The binder, a nanobody, covered a patch of strand, loop and helix on the HicB family antitoxin of a Campylobacter toxin-antitoxin system. A tryptophan, a leucine and a methionine made part of this surface hydrophobic, with several acidic side chains alongside.

Target sequence: MKDLEYYLNLPYKIEIEKIPENDGGGYCAMMPEFKGTALFWGDGKSEVEALKDLKLAFKSALTGLIESGKKIPEPKAKTDKTKSIAITLKQSVIDRIDRHAKELGISRSALIFKGMDSYLNNVMKA

Starting nanobody: QVQLQESGGGLVQPGGSLRLSCAASGFTFSSYAMSWVRQAPEKGLEWVSTILKSGGNTYYKDSVKGRFTVSRDNAKNTLYLQMNSLKPEDAAQYYCARAGSNKVAIFPAGYDLRGQGTQVTVSS

Predicted starting complex, target first:
Amino acid sequence: MKDLEYYLNLPYKIEIEKIPENDGGGYCAMMPEFKGTALFWGDGKSEVEALKDLKLAFKSALTGLIESGKKIPEPKAKTDKTKSIAITLKQSVIDRIDRHAKELGISRSALIFKGMDSYLNNVMKA
Amino acid sequence: QVQLQESGGGLVQPGGSLRLSCAASGFTFSSYAMSWVRQAPEKGLEWVSTILKSGGNTYYKDSVKGRFTVSRDNAKNTLYLQMNSLKPEDAAQYYCARAGSNKVAIFPAGYDLRGQGTQVTVSS
Repeated sequence: MKDLEYYLNLPYKIEIEKIPENDGGGYCAMMPEFKGTALFWGDGKSEVEALKDLKLAFKSALTGLIESGKKIPEPKAKTDKTKSIAITLKQSVIDRIDRHAKELGISRSALIFKGMDSYLNNVMKA
Repeated sequence: QVQLQESGGGLVQPGGSLRLSCAASGFTFSSYAMSWVRQAPEKGLEWVSTILKSGGNTYYKDSVKGRFTVSRDNAKNTLYLQMNSLKPEDAAQYYCARAGSNKVAIFPAGYDLRGQGTQVTVSS
């Protein structure tokens, strides 16, 4: 289903750290969302080289994860939060929504969502 | 001969501390990322912590973060795990494990070397 290209385009976090000179110097890059799933990293004499090396290791890790059928973590979803929006409706429509929402024991917003979800699922199929 | 040898396990009370050591021999220890993994009776292996080559990049399972500290001494070829505020759920056989040389290890099968383990028991 989801292929290598799908994961390569997801917005995973990358952490880059300078390696102390006593440990050889340079930079190390890693993707923390894969903790517990796979260990891979990149290193190089510059941040750019470490990132380039990480991207090669990332492709290799993804290939192995996909072939083994293991669940691959996706970045934390920050956009599926409830957001307030403003809409303009005729007062009679608002009153009808509020009356039925009260009868159903749900909020105005919940009834609006249910109505829109039903419309999209039934009218905008495939 | 390539070996990893864990030590430092034992019996402690809840809230107690232990420090595990892992002596490496037969390979260039400083070239490898190292992990601690653990296994409770009748359970699979569980990743605990990882440390990269330099010792500055450390990662922890959420349930041990803030209580456990992984470290390494590359001059002594030794990996350490300081375990503080131990809980009954931390009781397990603890293993140190070497990631593969190609900078990729896919858990739980991705380790190419693992020691015999050391037992940690937490009981009142």

All structures and binding effects here were predicted by computation, not measured. Numbering is sequential along each chain and follows no antibody scheme.

The first round changed tyrosine 59 to threonine in CDR2 and lysine 103 to threonine in CDR3. The predicted verdict was a loss. Tyr59 had rested on target Met30, and Lys103 had formed salt bridges with target Asp43 and Asp53. Threonine is short and uncharged, but the variant could not be placed reliably, and neither change could be blamed alone.

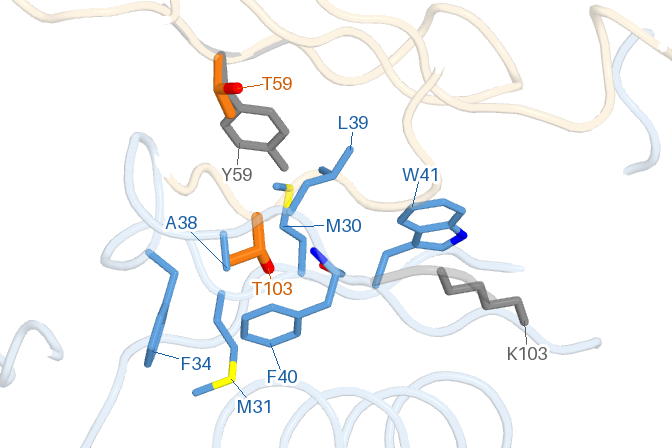
Threonines 59 and 103 overlaid on the earlier pose near target Met30 and Trp41, with old side chains gray, new ones orange and target residues blue. The close-ups each come from a single predicted structure, whose polar contacts are dashed; the text counts only contacts that most of the models share.

Changing alanine 105 to arginine and isoleucine 106 to leucine, both in CDR3, weakened predicted binding. Ala105 had paired backbones with target Leu39, while Ile106 had touched target Gly64, Leu65 and Lys70. No dependable pose emerged, so crowding by arginine remained only a possibility.

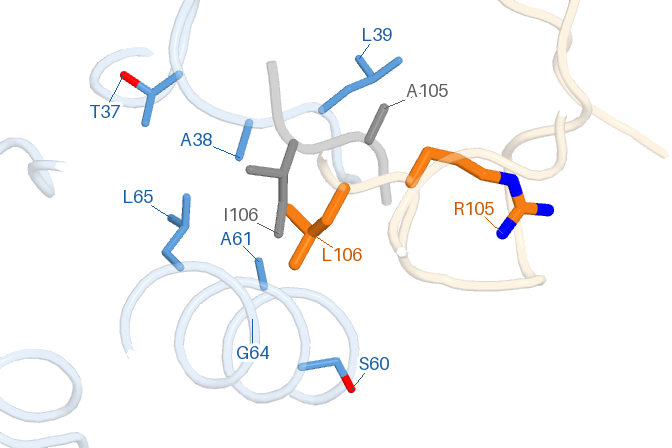
Arginine 105 and leucine 106 near target Leu39 and Leu65.

With isoleucine 106 changed to glutamine, the modelled interaction was greatly reinforced, and this variant became the baseline. The pose shifted, and Gln106 lay against target Ala38 and Leu39, hydrogen bonding to the latter's backbone. Isoleucine's side chain cannot make that bond, which may explain the gain. Binder Tyr59 also reached target Leu39, while framework contacts with target Lys35 and Gly36 disappeared.

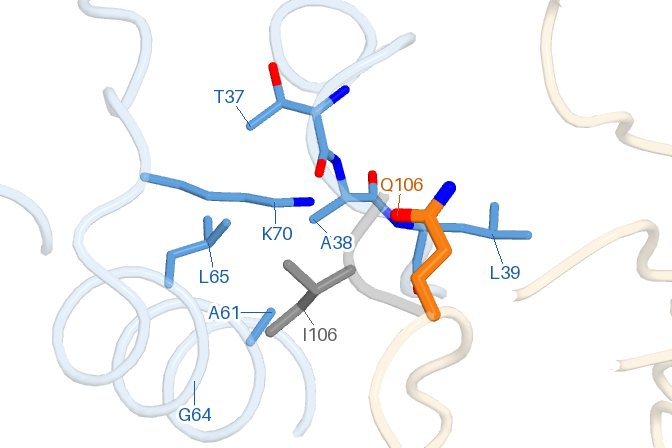
Isoleucine 106 to glutamine, near target Ala38 and Leu39.

The variant with leucine 52 to glycine in CDR2 and asparagine 102 to aspartate in CDR3 was expected to bind far worse. Leu52 had leaned on target Trp41, and Asn102 on target Ser60. The new pose was uncertain, but lost hydrophobic packing and added negative charge near an acidic surface were both plausible causes.

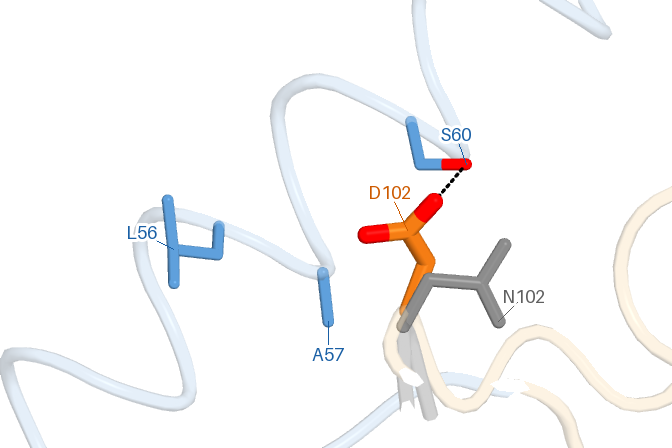
Asparagine 102 to aspartate, near target Ala57 and Ser60.

Benchmarked against the baseline, lysine 103 to phenylalanine ranked far lower for predicted binding. Lysine had lain along target Trp41 and paired its charge with target Asp43 and Asp53. An aromatic ring cannot form those salt bridges, and the variant found no convincing placement.

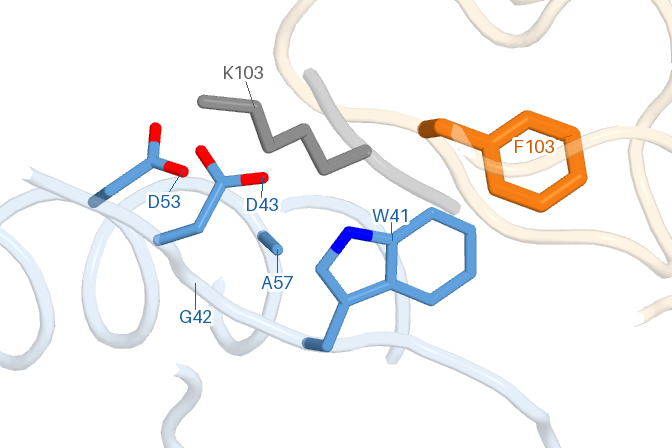
Lysine 103 to phenylalanine, near target Trp41, Asp43 and Asp53.

Lysine 103 to valine came next, and the computed verdict was a large loss. The pose was again unresolved. Valine probably lacked both the reach and the charge to engage the target's aspartates.

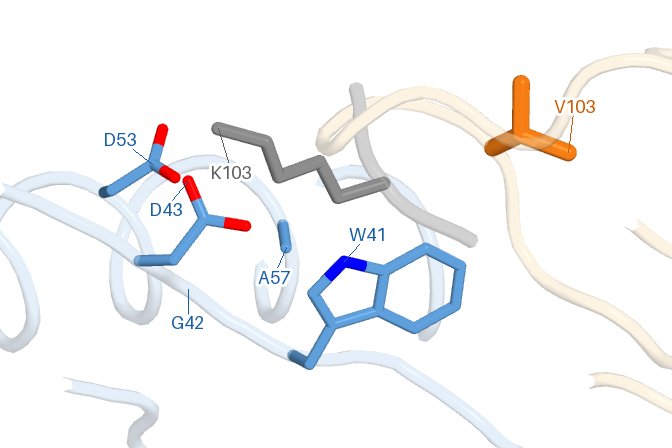
Valine 103 overlaid on the earlier pose near target Asp43 and Asp53.

The consequence of glycine 55 to serine in CDR2 and alanine 99 to valine in CDR3 was stronger predicted binding, and both entered the baseline. Position 55 only grazed target Asp23 before and after, position 99 stayed against target Trp41, and binder Asn102 left target Ser60. Valine may have filled the space beside the ring better, but the contacts did not show which change helped.

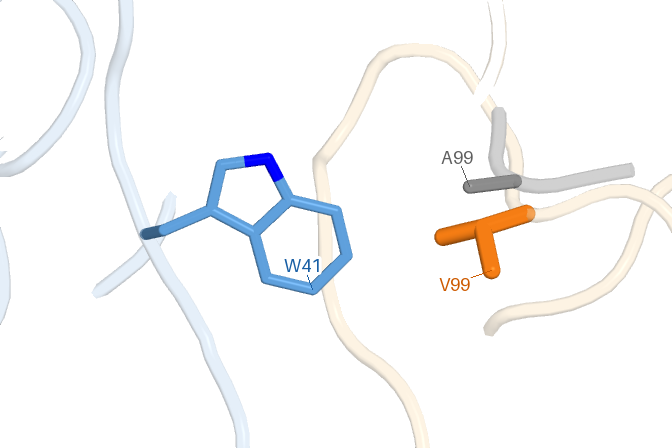
Alanine 99 to valine, beside target Trp41.

Owing to alanine 105 to aspartate and glutamine 106 to threonine, the modelled interaction was severely undermined. Asp105 kept the backbone pairing with target Leu39, but Thr106 made no lasting contact, giving up glutamine's hydrogen bonds to the backbone of target Ala38 and Leu39. Either that loss or a charge beside the hydrophobic leucine could have been responsible.

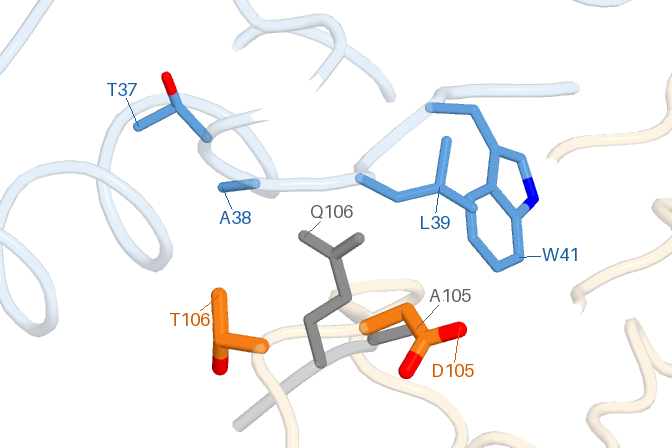
Aspartate 105 and threonine 106 near target Ala38, Leu39 and Trp41.

The threonine 50 to tyrosine variant was expected to bind much worse. This CDR2 position still touched target Leu39, but the pose moved, perhaps to accommodate the ring. Binder Tyr59 lost target Leu39 and binder Ser54 lost its hydrogen bond to target Asp23. New contacts from Gln106 to target Leu65 and Ser68 apparently did not compensate.

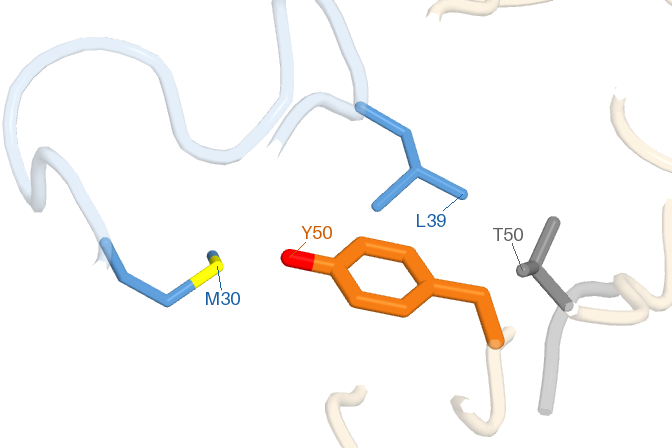
Threonine 50 to tyrosine, near target Met30 and Leu39.

Set against the baseline, lysine 53 to arginine in CDR2 ranked higher for predicted binding and was carried forward. Arginine kept the salt bridge to target Asp43 and added hydrogen bonds to the backbone of target Asp23 and Gly25. Its broad guanidinium group probably let it serve both sites at once. Nearby, binder Ser55 and Asn57 gained hydrogen bonds to target Asp23 and Glu17, respectively.

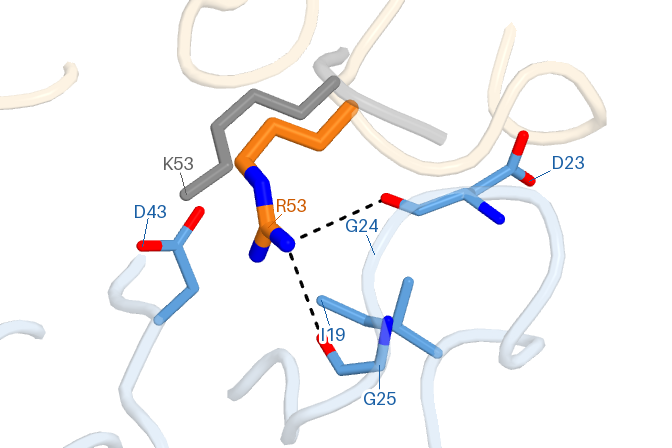
Lysine 53 to arginine, near target Asp23, Gly25 and Asp43.

The next round changed arginine 53 to histidine and tyrosine 59 to serine. The predicted verdict was a heavy loss. His53 hydrogen bonded to target Asp43 but lacked the salt bridge and the bonds to the target's loop. Ser59 gave up tyrosine's packing against target Met30 and Leu39, so either change could have hurt.

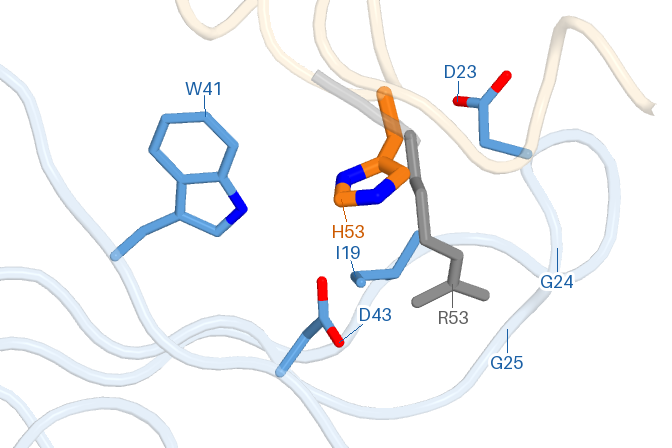
Arginine 53 to histidine, near target Asp23 and Asp43.

Changing threonine 50 to aspartate and leucine 52 to valine sharply weakened computed binding. Asp50 still met target Leu39, and Val52 touched target Met30 as well as Trp41. With those contacts intact, the cost may have come from burying a carboxylate, or from binder Lys103 fitting less closely against target Gly42 and Asp43.

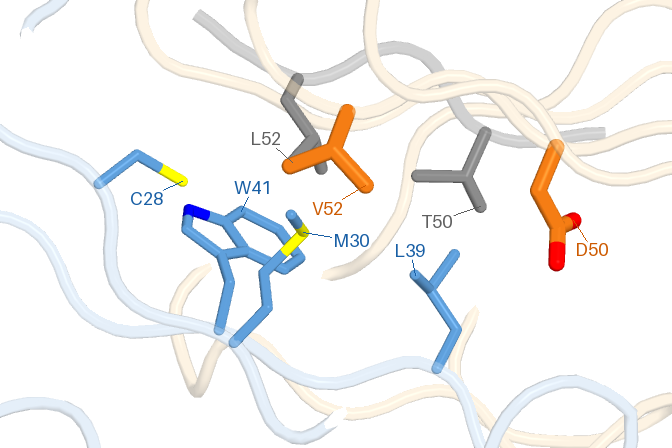
Aspartate 50 and valine 52 near target Met30, Leu39 and Trp41.

With serine 54 changed to threonine in CDR2, the modelled interaction was undermined. Serine had only brushed target Ile19, Pro20 and Asp23, whereas threonine pressed against that aspartate. Binder Ser55 lost its backbone hydrogen bond to the same residue, suggesting that the extra methyl group disturbed the fit.

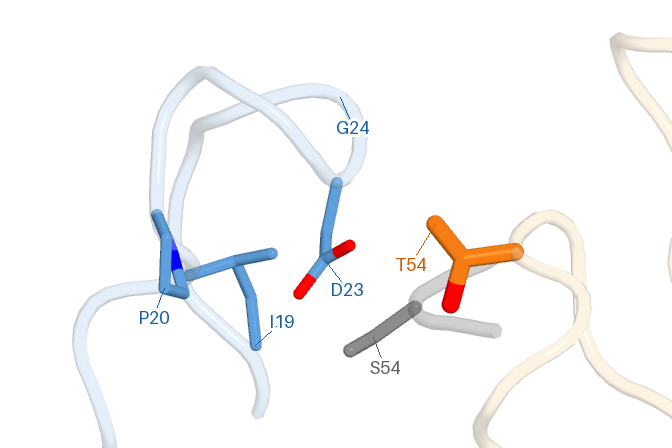
Serine 54 to threonine, near target Pro20 and Asp23.

Lysine 103 to phenylalanine, repeated on the newer baseline, was expected to bind far worse. The ring merely skimmed target Leu39, Phe40 and Trp41. Both the salt bridge to target Asp53 and the backbone pairing with target Trp41 vanished, so the damage appeared to extend to the main chain.

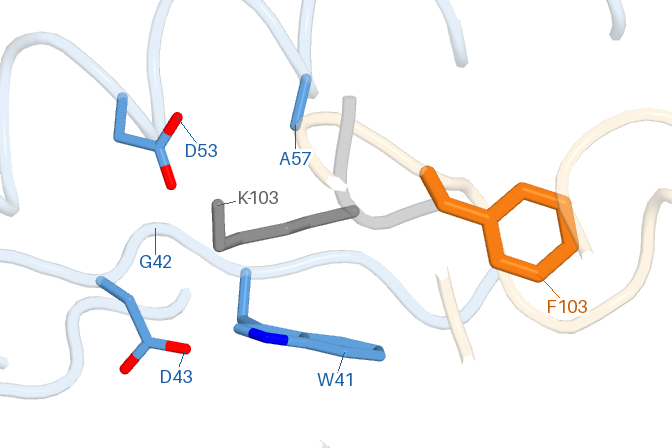
Lysine 103 to phenylalanine, near target Trp41 and Asp53.

Compared with the baseline, arginine 53 to asparagine ranked much lower for predicted binding. The short, neutral amide hardly reached target Asp43 and made neither bond to the backbone of target Asp23 and Gly25. Binder Ser54 picked up a hydrogen bond to target Asp43, apparently a poor substitute.

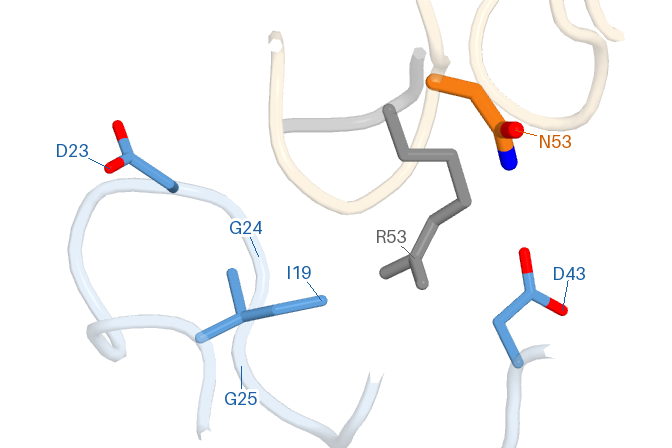
Arginine 53 to asparagine, near target Gly25 and Asp43.

Arginine 53 to tyrosine was tried with alanine 105 to threonine, and the computed verdict was a large loss. Tyr53 hydrogen bonded to target Trp41 and Asp43, and Thr105 added a bond to the backbone of target Leu39. Losing arginine's charge and loop contacts plausibly outweighed these, though the two changes were not separated.

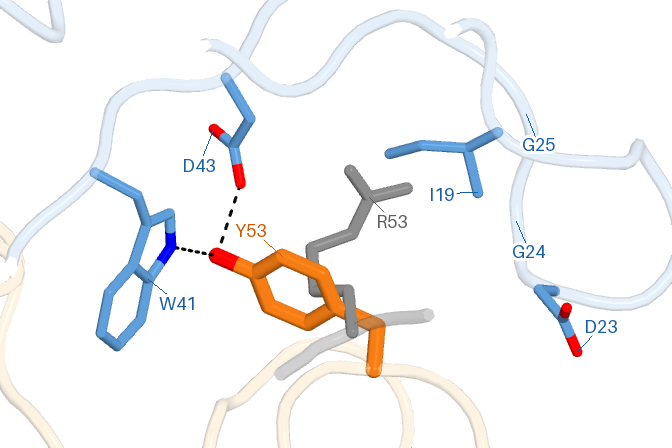
Arginine 53 to tyrosine, near target Trp41 and Asp43.

Changing leucine 52 to isoleucine roughly preserved predicted binding, and the baseline kept leucine. Both isomers rested on target Trp41, suggesting that similar hydrophobic bulk sufficed. Binder Arg53 lost its bond to target Gly25 but gained packing against target Ile19, Asp23 and Cys28.

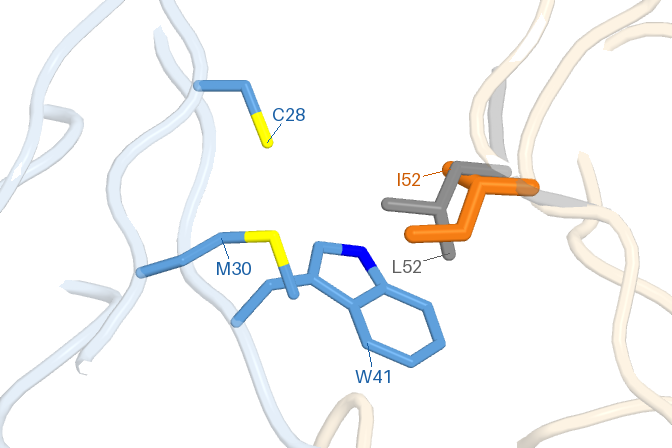
Leucine 52 to isoleucine, near target Met30 and Trp41.

Owing to asparagine 57 to valine in CDR2 and lysine 103 to methionine, the modelled interaction was undermined. Val57 could not hydrogen bond to target Glu17. Met103, long but uncharged, lost the salt bridge to target Asp53 and the backbone pairing with target Trp41. Binder Asn102 gained bonds to that aspartate, which may have softened the combined loss.

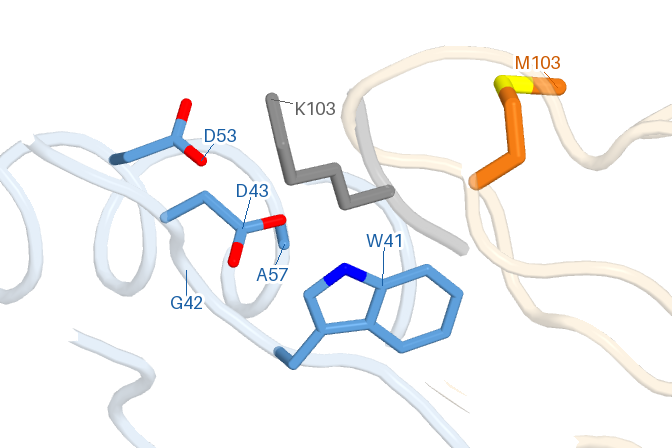
Lysine 103 to methionine, near target Trp41 and Asp53.

The best design combined lysine 53 to arginine, glycine 55 to serine, alanine 99 to valine and isoleucine 106 to glutamine. It ranked far above the start for predicted binding, with a confidently modelled interface.

Final nanobody: QVQLQESGGGLVQPGGSLRLSCAASGFTFSSYAMSWVRQAPEKGLEWVSTILRSSGNTYYKDSVKGRFTVSRDNAKNTLYLQMNSLKPEDAAQYYCARVGSNKVAQFPAGYDLRGQGTQVTVSS

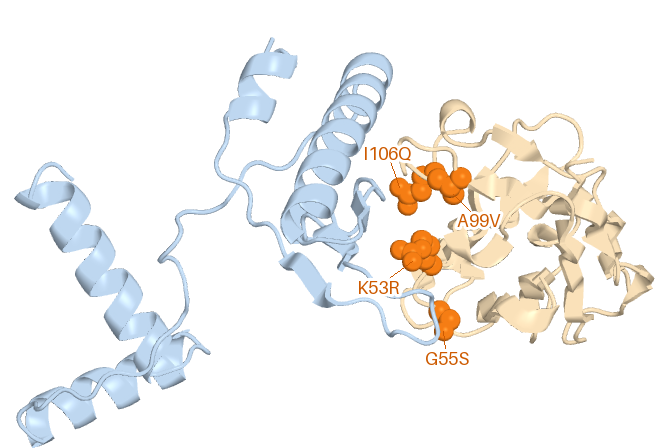
The final complex, with the target pale blue, the binder pale orange and side chains differing from the start as orange spheres.

Overall, the predictions favored long, positive side chains facing the target's acids: arginine at binder position 53 for target Asp43 and the nearby loop, and lysine at 103 for target Asp53. They favored a CDR3 whose backbone paired with target Leu39 and Trp41, with glutamine at 106 adding a hydrogen bond and Val104 and Phe107 covering the target's helix. Target Trp41 suited hydrophobic neighbors, such as leucine or isoleucine at 52 and valine at 99, while binder Tyr59 covered target Met30 and Leu39. The predictions argued against neutral residues at 53 or 103 and extra bulk at 50 or 54. On the weaker evidence of paired changes, they also disfavored shrinking Tyr59, enlarging Ala105 and placing acids beside target Leu39.